User: The target is cobalamin biosynthesis protein CbiX, from Bacillota.

Target sequence: MGRKFLEGKRNLWNTCRKFYPLQDKKRGRSENMDSGIILLAHGSRRETANDVLPQLAEMVKKEAKYGRINCAFLQFTSPDLREALKEQAENGVKEITVVPVFLFNGIHLQEDIPEILAEEREKYPQVEIKMAAPLGADQRIGEIIKDRINEVREGV

Starting binder: SREELRERIRFLRRWIRLAERAYRSAVEVKGMAEERLRRRREEGRGEGDEERDARDLRKIRQKREAAARYAEQIRIMREYLGIVEADLAA

Backbone model:
């Protein structure tokens, strides 16, 4: 096998390396964070309305068995979903779960969020990006509703 | 150097997996745009649907082209992987 045959093999290797440059290199992986969670809300221009999401995140963090938990917003407030996904992906997170903090299965949940996630999966194929079901009609939310009703009716 | 060949095999296998995931994701985005377009046609024309149709047609074209690029990358990487595996076995 001559020198040109070996050079041909070298050219194929150089071609393949260009497809996936060092951009998936781990740059100082923070403290063993293999998984991440993003709580996602719609967002509001009124900053005090947005404070509910960090409060819910703190409640979830108390359970200690979840990895990194970040908040994200679809509109009006930073970080947005793409920014939150980018941050976790670039910090070496291997699996990201997006949890929509939504009651209704509206157009954002059916179209906008799924499209963003699919585009981010193409951009970060090394990361497994999953979407949880929205909160929806959960029995625990029904219990909260009953508590609100009883608080007004009975004064308890 | 047999160790160098083994390292190339590990990288090629990883890169092929990544390209296959990117390919599937591009096809998924294309499919979402196709489904939106199909639904609008079945529900009849609403205000602004021409702009939404144009946007979805552009997305379909972009992702078809991206999927073709990923498929070509996979073909090239699989060709080289076969060569390296054969060299290592010799």
């Amino acid at each position: 096998m001559g020198r040109k045959f070996l050079e041909g093999k070298r050219n194929l290797w150089n071609t393949c390396r260009k497809f996936y440059p060092l951009q998936d290199k781990k740059r100082g992986r923070s403290e063993n964070m293999d998984s991440g969670i993003i709580l996602l809300a719609h967002g509001s221009r009124r900053e005090t309305a947005n404070d509910v999401l960090p409060q819910l995140a703190e409640m979830v963090k108390k359970e200690a068995k979840y990895g990194r938990i970040n908040c994200a917003f679809l509109q009006f407030t930073s970080p947005d979903l793409r920014e939150a996904l980018k941050e976790q992906a670039e910090n070496g997170v291997k699996e990201i779960t997006v949890v929509p903090v939504f009651l209704f299965n509206g157009i954002h949940l059916q179209e906008d969020i799924p499209e963003i996630l699919a585009e981010e999966r193409e951009k970060y194929p090394q990361v497994e990006i999953k979407m949880a079901a929205p909160l929806g009609a959960d029995q625990r939310i029904g219990e909260i509703i009953k508590d609100r009703i009883n608080e007004v009716r009975e004064g308890v | 150097s047999r160790e160098e060949l083994r390292e190339r095999i590990r990288f090629l296998r990883r890169w092929i997996r990544l390209a296959e995931r990117a390919y599937r994701s591009a096809v998924e985005v294309k499919g979402m745009a196709e489904e939106r377009l199909r639904r609008r046609r079945e529900e009849g024309r609403g205000e602004g649907d021409e702009e939404r149709d144009a946007r979805d047609l552009r997305k379909i074209r972009q992702k078809r082209e991206a999927a073709a690029r990923y498929a070509e990358q996979i073909r090239i990487m699989r060709e080289y992987l076969g060569i390296v595996e054969a060299d290592l076995a010799a």

Advisor: All structures and binding outcomes here are computational estimates, and none has been measured.

User: Which binds more tightly, the binder's R14S mutant or the starting design?

Advisor: Neither; they are predicted to be equivalent. Arg14, on the binder's first helix, forms a salt bridge with target Asp24, while serine makes no lasting contact, so the bridge seems dispensable. The starting sequence remains the working design.

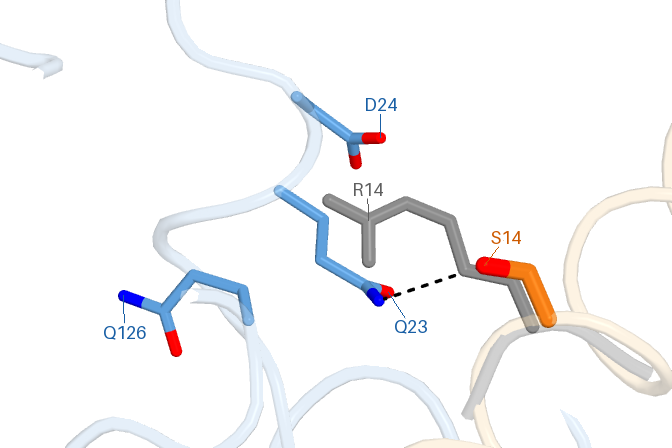
R14S, with the old side chain gray, the new one orange, and target Gln23, Asp24 and Gln126 blue. In every panel, a dashed line is a polar contact in that particular model; the description keeps to bonds found in a majority of the models.

User: If we make I83V, do we lose affinity?

Advisor: No, predicted affinity is kept. On the second helix, the smaller valine rests against target Lys9 as isoleucine does, and binder Ala22's neighbor one turn along, Ala26, picks up a contact with target Glu122. With no clear gain, Ile83 stays.

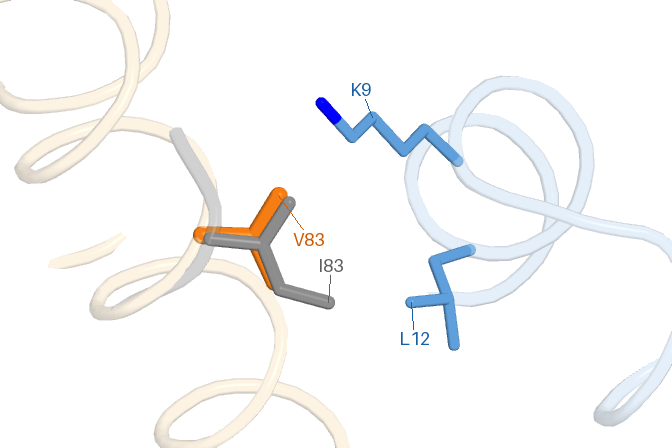
I83V beside target Lys9 and Leu12.

User: Could M32V give the binder a tighter hold?

Advisor: No, the predicted hold is far looser. Met32, on the first helix, lies against target Pro114 and Glu115, and with valine the binder cannot be placed reliably. A short, branched side chain may fail to reach that surface. Met32 stays.

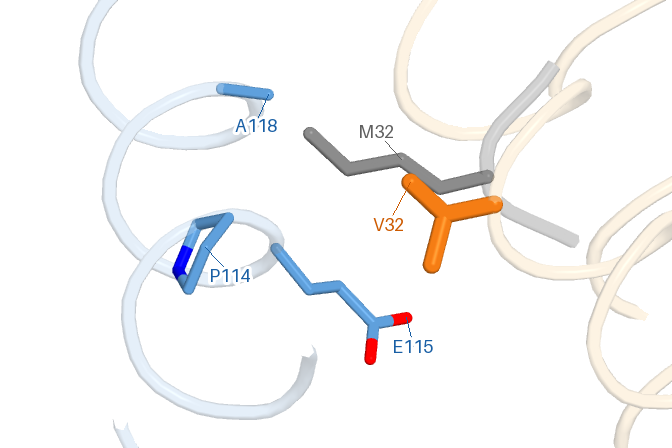
M32V beside target Pro114, Glu115 and Ala118.

User: Between L18M and the working design, which binds better?

Advisor: The working design does, by prediction. Leu18, on the first helix, sits against target loop residues Tyr20, Pro125 and Gln126. Methionine touches the same residues, so the contacts don't explain the drop; leucine's shape may simply fit better.

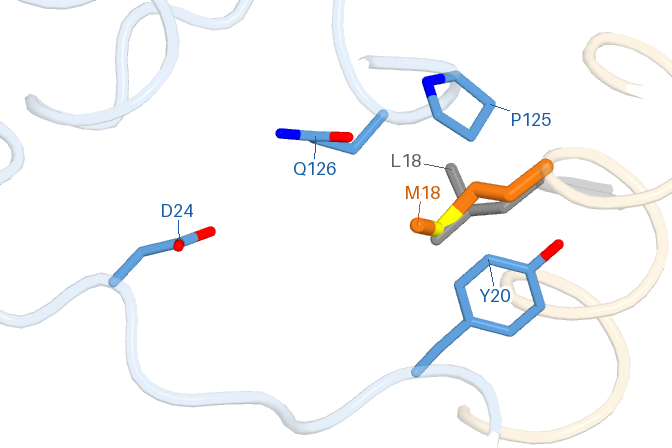
L18M among target Tyr20, Asp24, Pro125 and Gln126.

User: Does S25A cost us affinity?

Advisor: No, we gain predicted affinity. Both serine and alanine nestle against target Arg121 and Glu122. Alanine probably helps by staying small, favoring the binder's first helix and removing a hydroxyl that is costly to bury. This mutant becomes the working design.

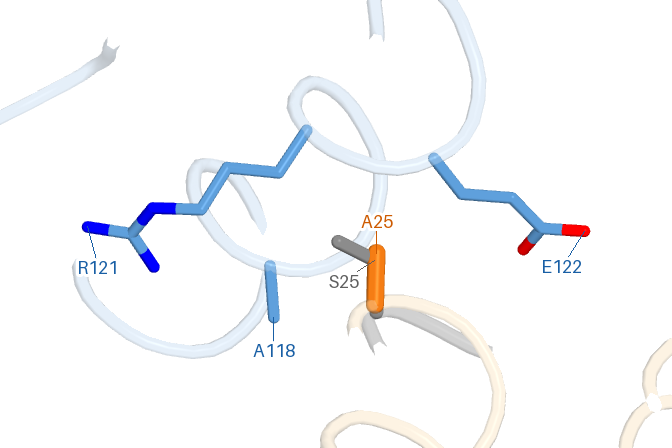
S25A beside target Ala118, Arg121 and Glu122.

User: Could V29H tighten the hold?

Advisor: No, the modelled hold stays similar. Histidine keeps valine's contacts with target Ala118 and Glu119 and adds a hydrogen bond to Glu115, which also pairs with binder Lys59. However, binder Glu28 loses target Ala118 and its salt bridge to Arg121, and binder Met32 loses Glu115. The changes may cancel, and Val29 stays.

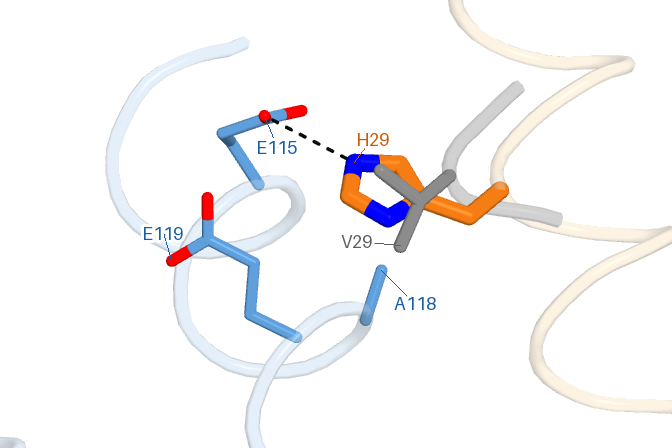
V29H beside target Glu115, Ala118 and Glu119.

User: Compare A25V with the working design: which binds more tightly?

Advisor: The working design, by a wide predicted margin. Valine yields no trustworthy model of the complex. Since serine and alanine both fit against target Arg121 and Glu122, the space is probably too tight for a branched side chain.

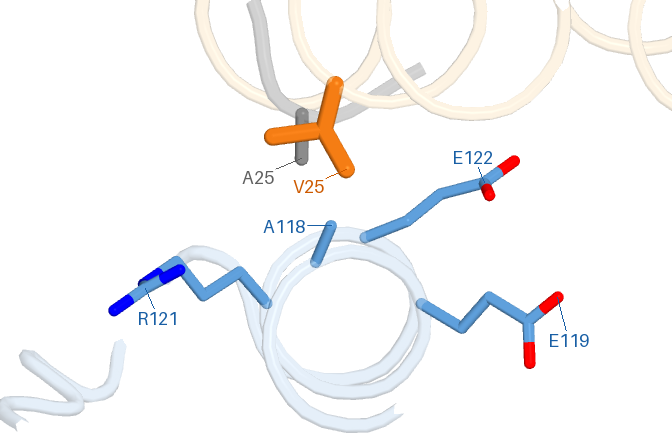
A25V near target Ala118, Glu119, Arg121 and Glu122.

User: Do we lose affinity with L18S?

Advisor: Yes, predicted affinity falls sharply. Serine still touches target Tyr20 and hydrogen-bonds to the Pro125 backbone, but gives up leucine's packing against Pro125 and Gln126. Binder Lys59 gains a salt bridge to target Glu115, yet these polar links apparently cannot replace a well-fitted hydrophobic side chain. Leu18 stays.

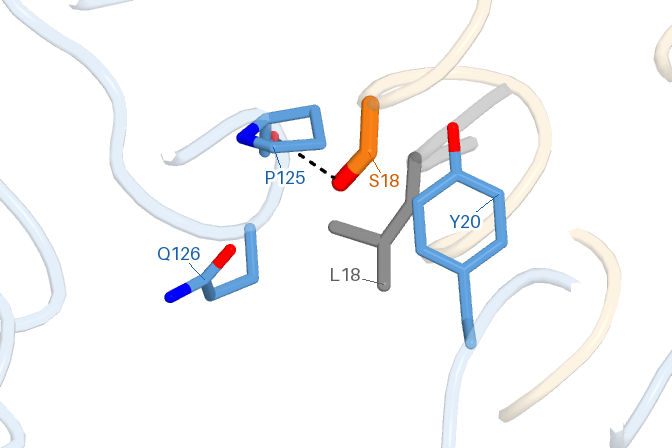
L18S beside target Tyr20, Pro125 and Gln126.

User: Might I83Y give a firmer grip?

Advisor: No, the computed grip is much the same. Tyrosine leans on target Leu12 instead of Lys9, trading one contact for another. Smaller and larger residues both seem tolerated here, and Ile83 stays.

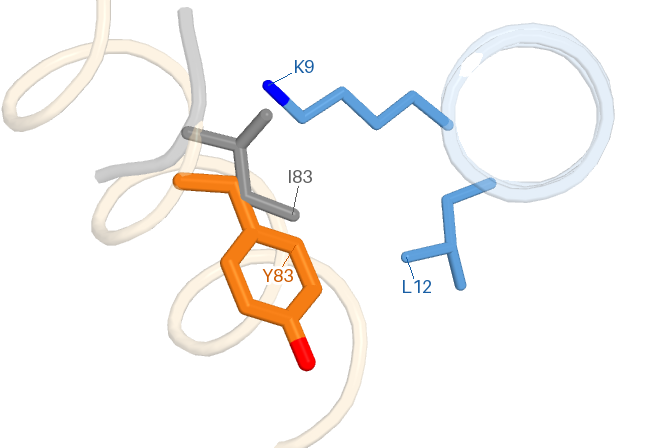
I83Y beside target Lys9 and Leu12.

User: Which binds better, I76V or the working design?

Advisor: Neither; the predictions look equivalent. On the second helix, either residue meets the ring of target Phe19, so isoleucine's extra carbon appears to add little. The working design is unchanged.

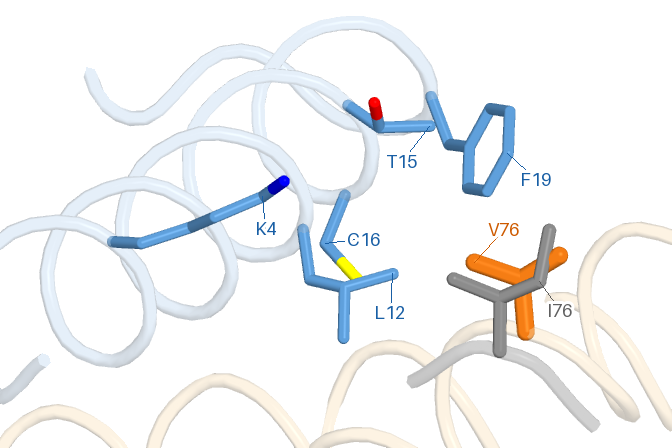
I76V near target Lys4, Leu12, Thr15, Cys16 and Phe19.

User: If we make R14Q, does affinity drop?

Advisor: No, it is expected to hold. In the working design, Arg14 no longer has a persistent target contact, and glutamine finds none either. As with serine, the position seems to matter little, and Arg14 stays.

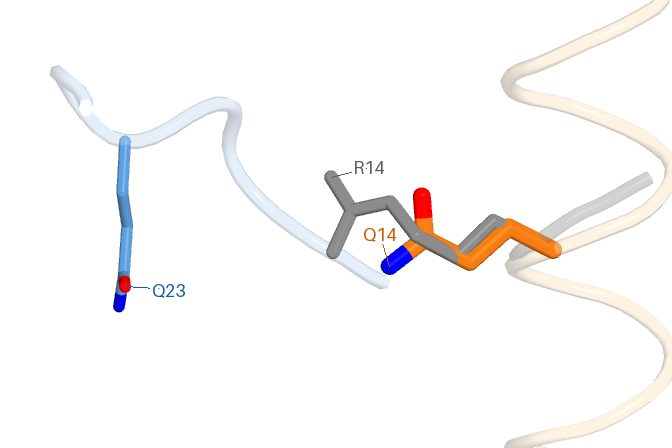
R14Q near target Gln23.

User: Could L12F strengthen the hold?

Advisor: No, the predicted hold is looser. Binder Leu12, on the first helix, touches target Cys16, whereas phenylalanine meets Trp13. Binder Phe11 and Ile83 gain contacts with target Arg17 and Leu6, respectively, but binder Trp15 loses Trp13 and Arg17, and binder Leu18 loses Tyr20. The ring may push the helix out of place, and the substitution is dropped.

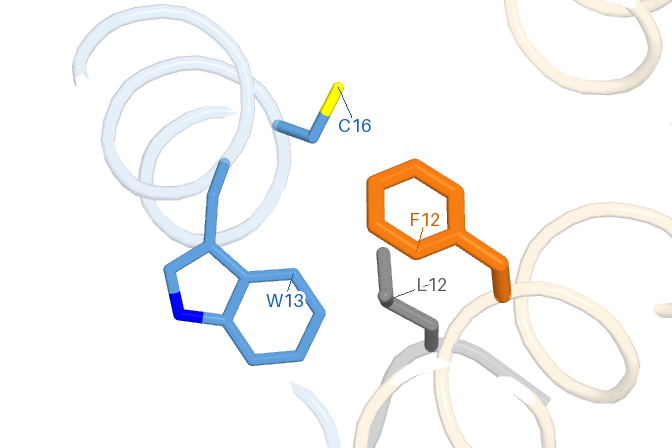
L12F beside target Trp13 and Cys16.

User: How does A19P compare with the working design?

Advisor: The working design is predicted to bind more tightly. Binder Ala19 touches target Tyr20 and hydrogen-bonds to it through the backbone. Proline keeps the touch but loses the bond, and binder Trp15 leaves target Trp13, Cys16 and Arg17. New links from binder Phe11 to Arg17 and binder Gln73 to Tyr20 don't appear to compensate. Proline probably distorts the first helix, so Ala19 stays.

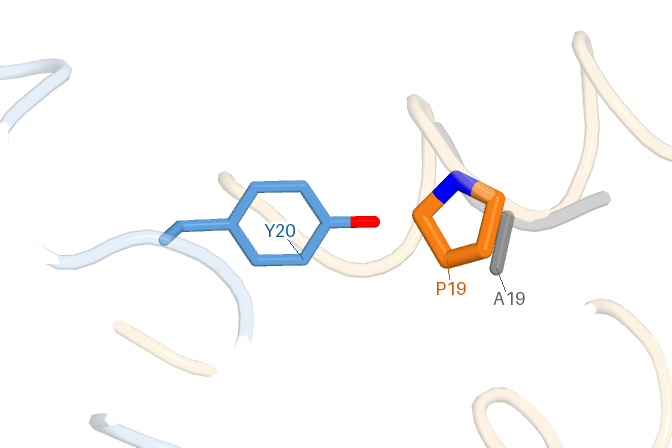
A19P beside target Tyr20.

User: Would L18I cost affinity?

Advisor: Yes, predicted affinity falls. Isoleucine keeps target Pro125 and Gln126 but misses Tyr20. Again binder Trp15 loses target Trp13, Cys16 and Arg17, while binder Phe11 reaches Arg17 and binder Gln73 bonds to Tyr20. Taken with methionine and serine, this suggests that the site needs leucine's shape as well as its hydrophobicity. Leu18 stays.

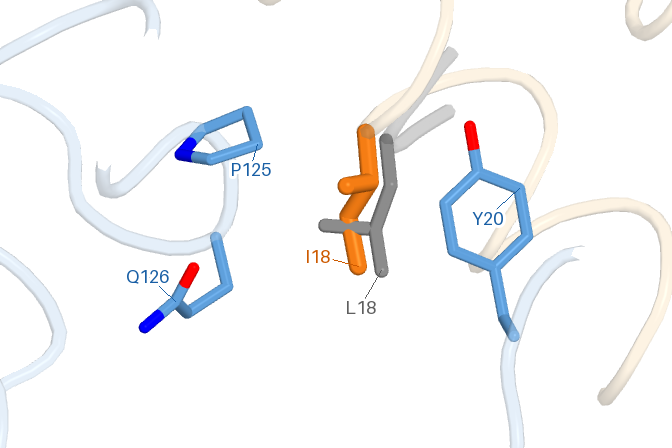
L18I beside target Tyr20, Pro125 and Gln126.

User: Could M32F give a tighter hold?

Advisor: Yes, the predicted hold is tighter. In the working design, Met32 touches target Pro114, Glu115 and Ala118; phenylalanine touches only Pro114 and Glu115, so the gain isn't from new partners. A flat, rigid ring may cover the proline better than flexible methionine or short valine. This mutant becomes the working design.

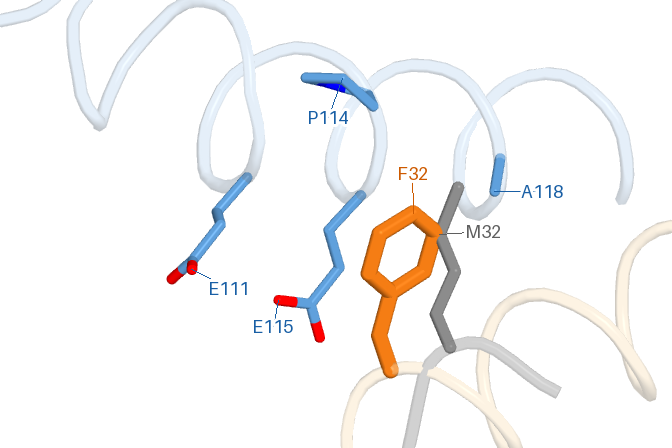
M32F near target Glu111, Pro114, Glu115 and Ala118.

User: Which binds more tightly, R8Q or the working design?

Advisor: Neither; they are predicted to be about level. Early in the first helix, glutamine lies against target Trp13 as arginine does, and binder Leu12 also gains a contact with that ring. The positive charge seems unnecessary, but without a gain Arg8 stays.

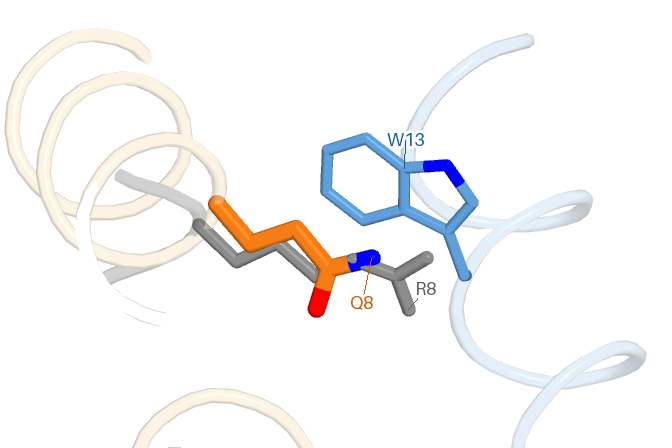
R8Q beside target Trp13.

User: Which design is best overall?

Advisor: The one carrying S25A/M32F, which is predicted to bind far better than the start, with a confidently modelled interface.

Final binder: SREELRERIRFLRRWIRLAERAYRAAVEVKGFAEERLRRRREEGRGEGDEERDARDLRKIRQKREAAARYAEQIRIMREYLGIVEADLAA

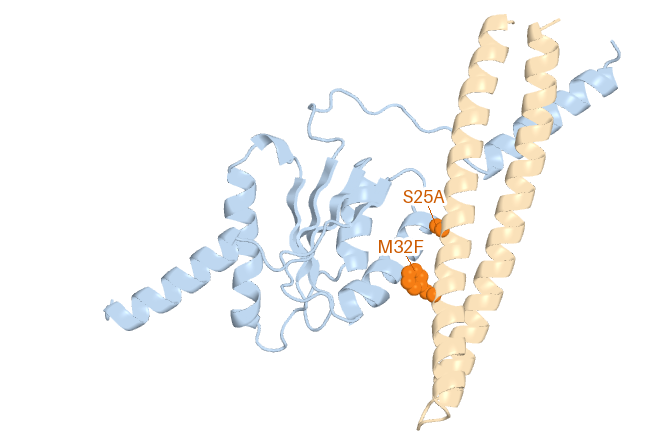
The final complex, with the target pale blue, the binder pale orange and the S25A/M32F side chains as orange spheres.

User: What does this target want from a binder?

Advisor: The predictions favor close shape matching along the binder's first helix: leucine at 18 against target Tyr20, Pro125 and Gln126, a small alanine at 25 against Arg121 and Glu122, and phenylalanine at 32 over Pro114 and Glu115. They also favor keeping binder Leu12 and Ala19, which may help seat Trp15 against target Trp13, Cys16 and Arg17.

On the second helix, Met77 and Tyr80 cover the target surface around Cys16. Salt bridges join binder Glu28, Arg36, Arg39, Lys59, Lys63 and Asp87 to target Arg121, Glu115, Glu111, Glu119, Glu122 and Lys9, respectively. These binder residues and Trp15 are never substituted, so their individual value is untested.

Binder positions 8, 14, 29, 76 and 83 tolerate the substitutions tried, without gain. The predictions argue most strongly against valine at 25 or 32 and serine at 18, and also against methionine or isoleucine at 18, phenylalanine at 12 and proline at 19.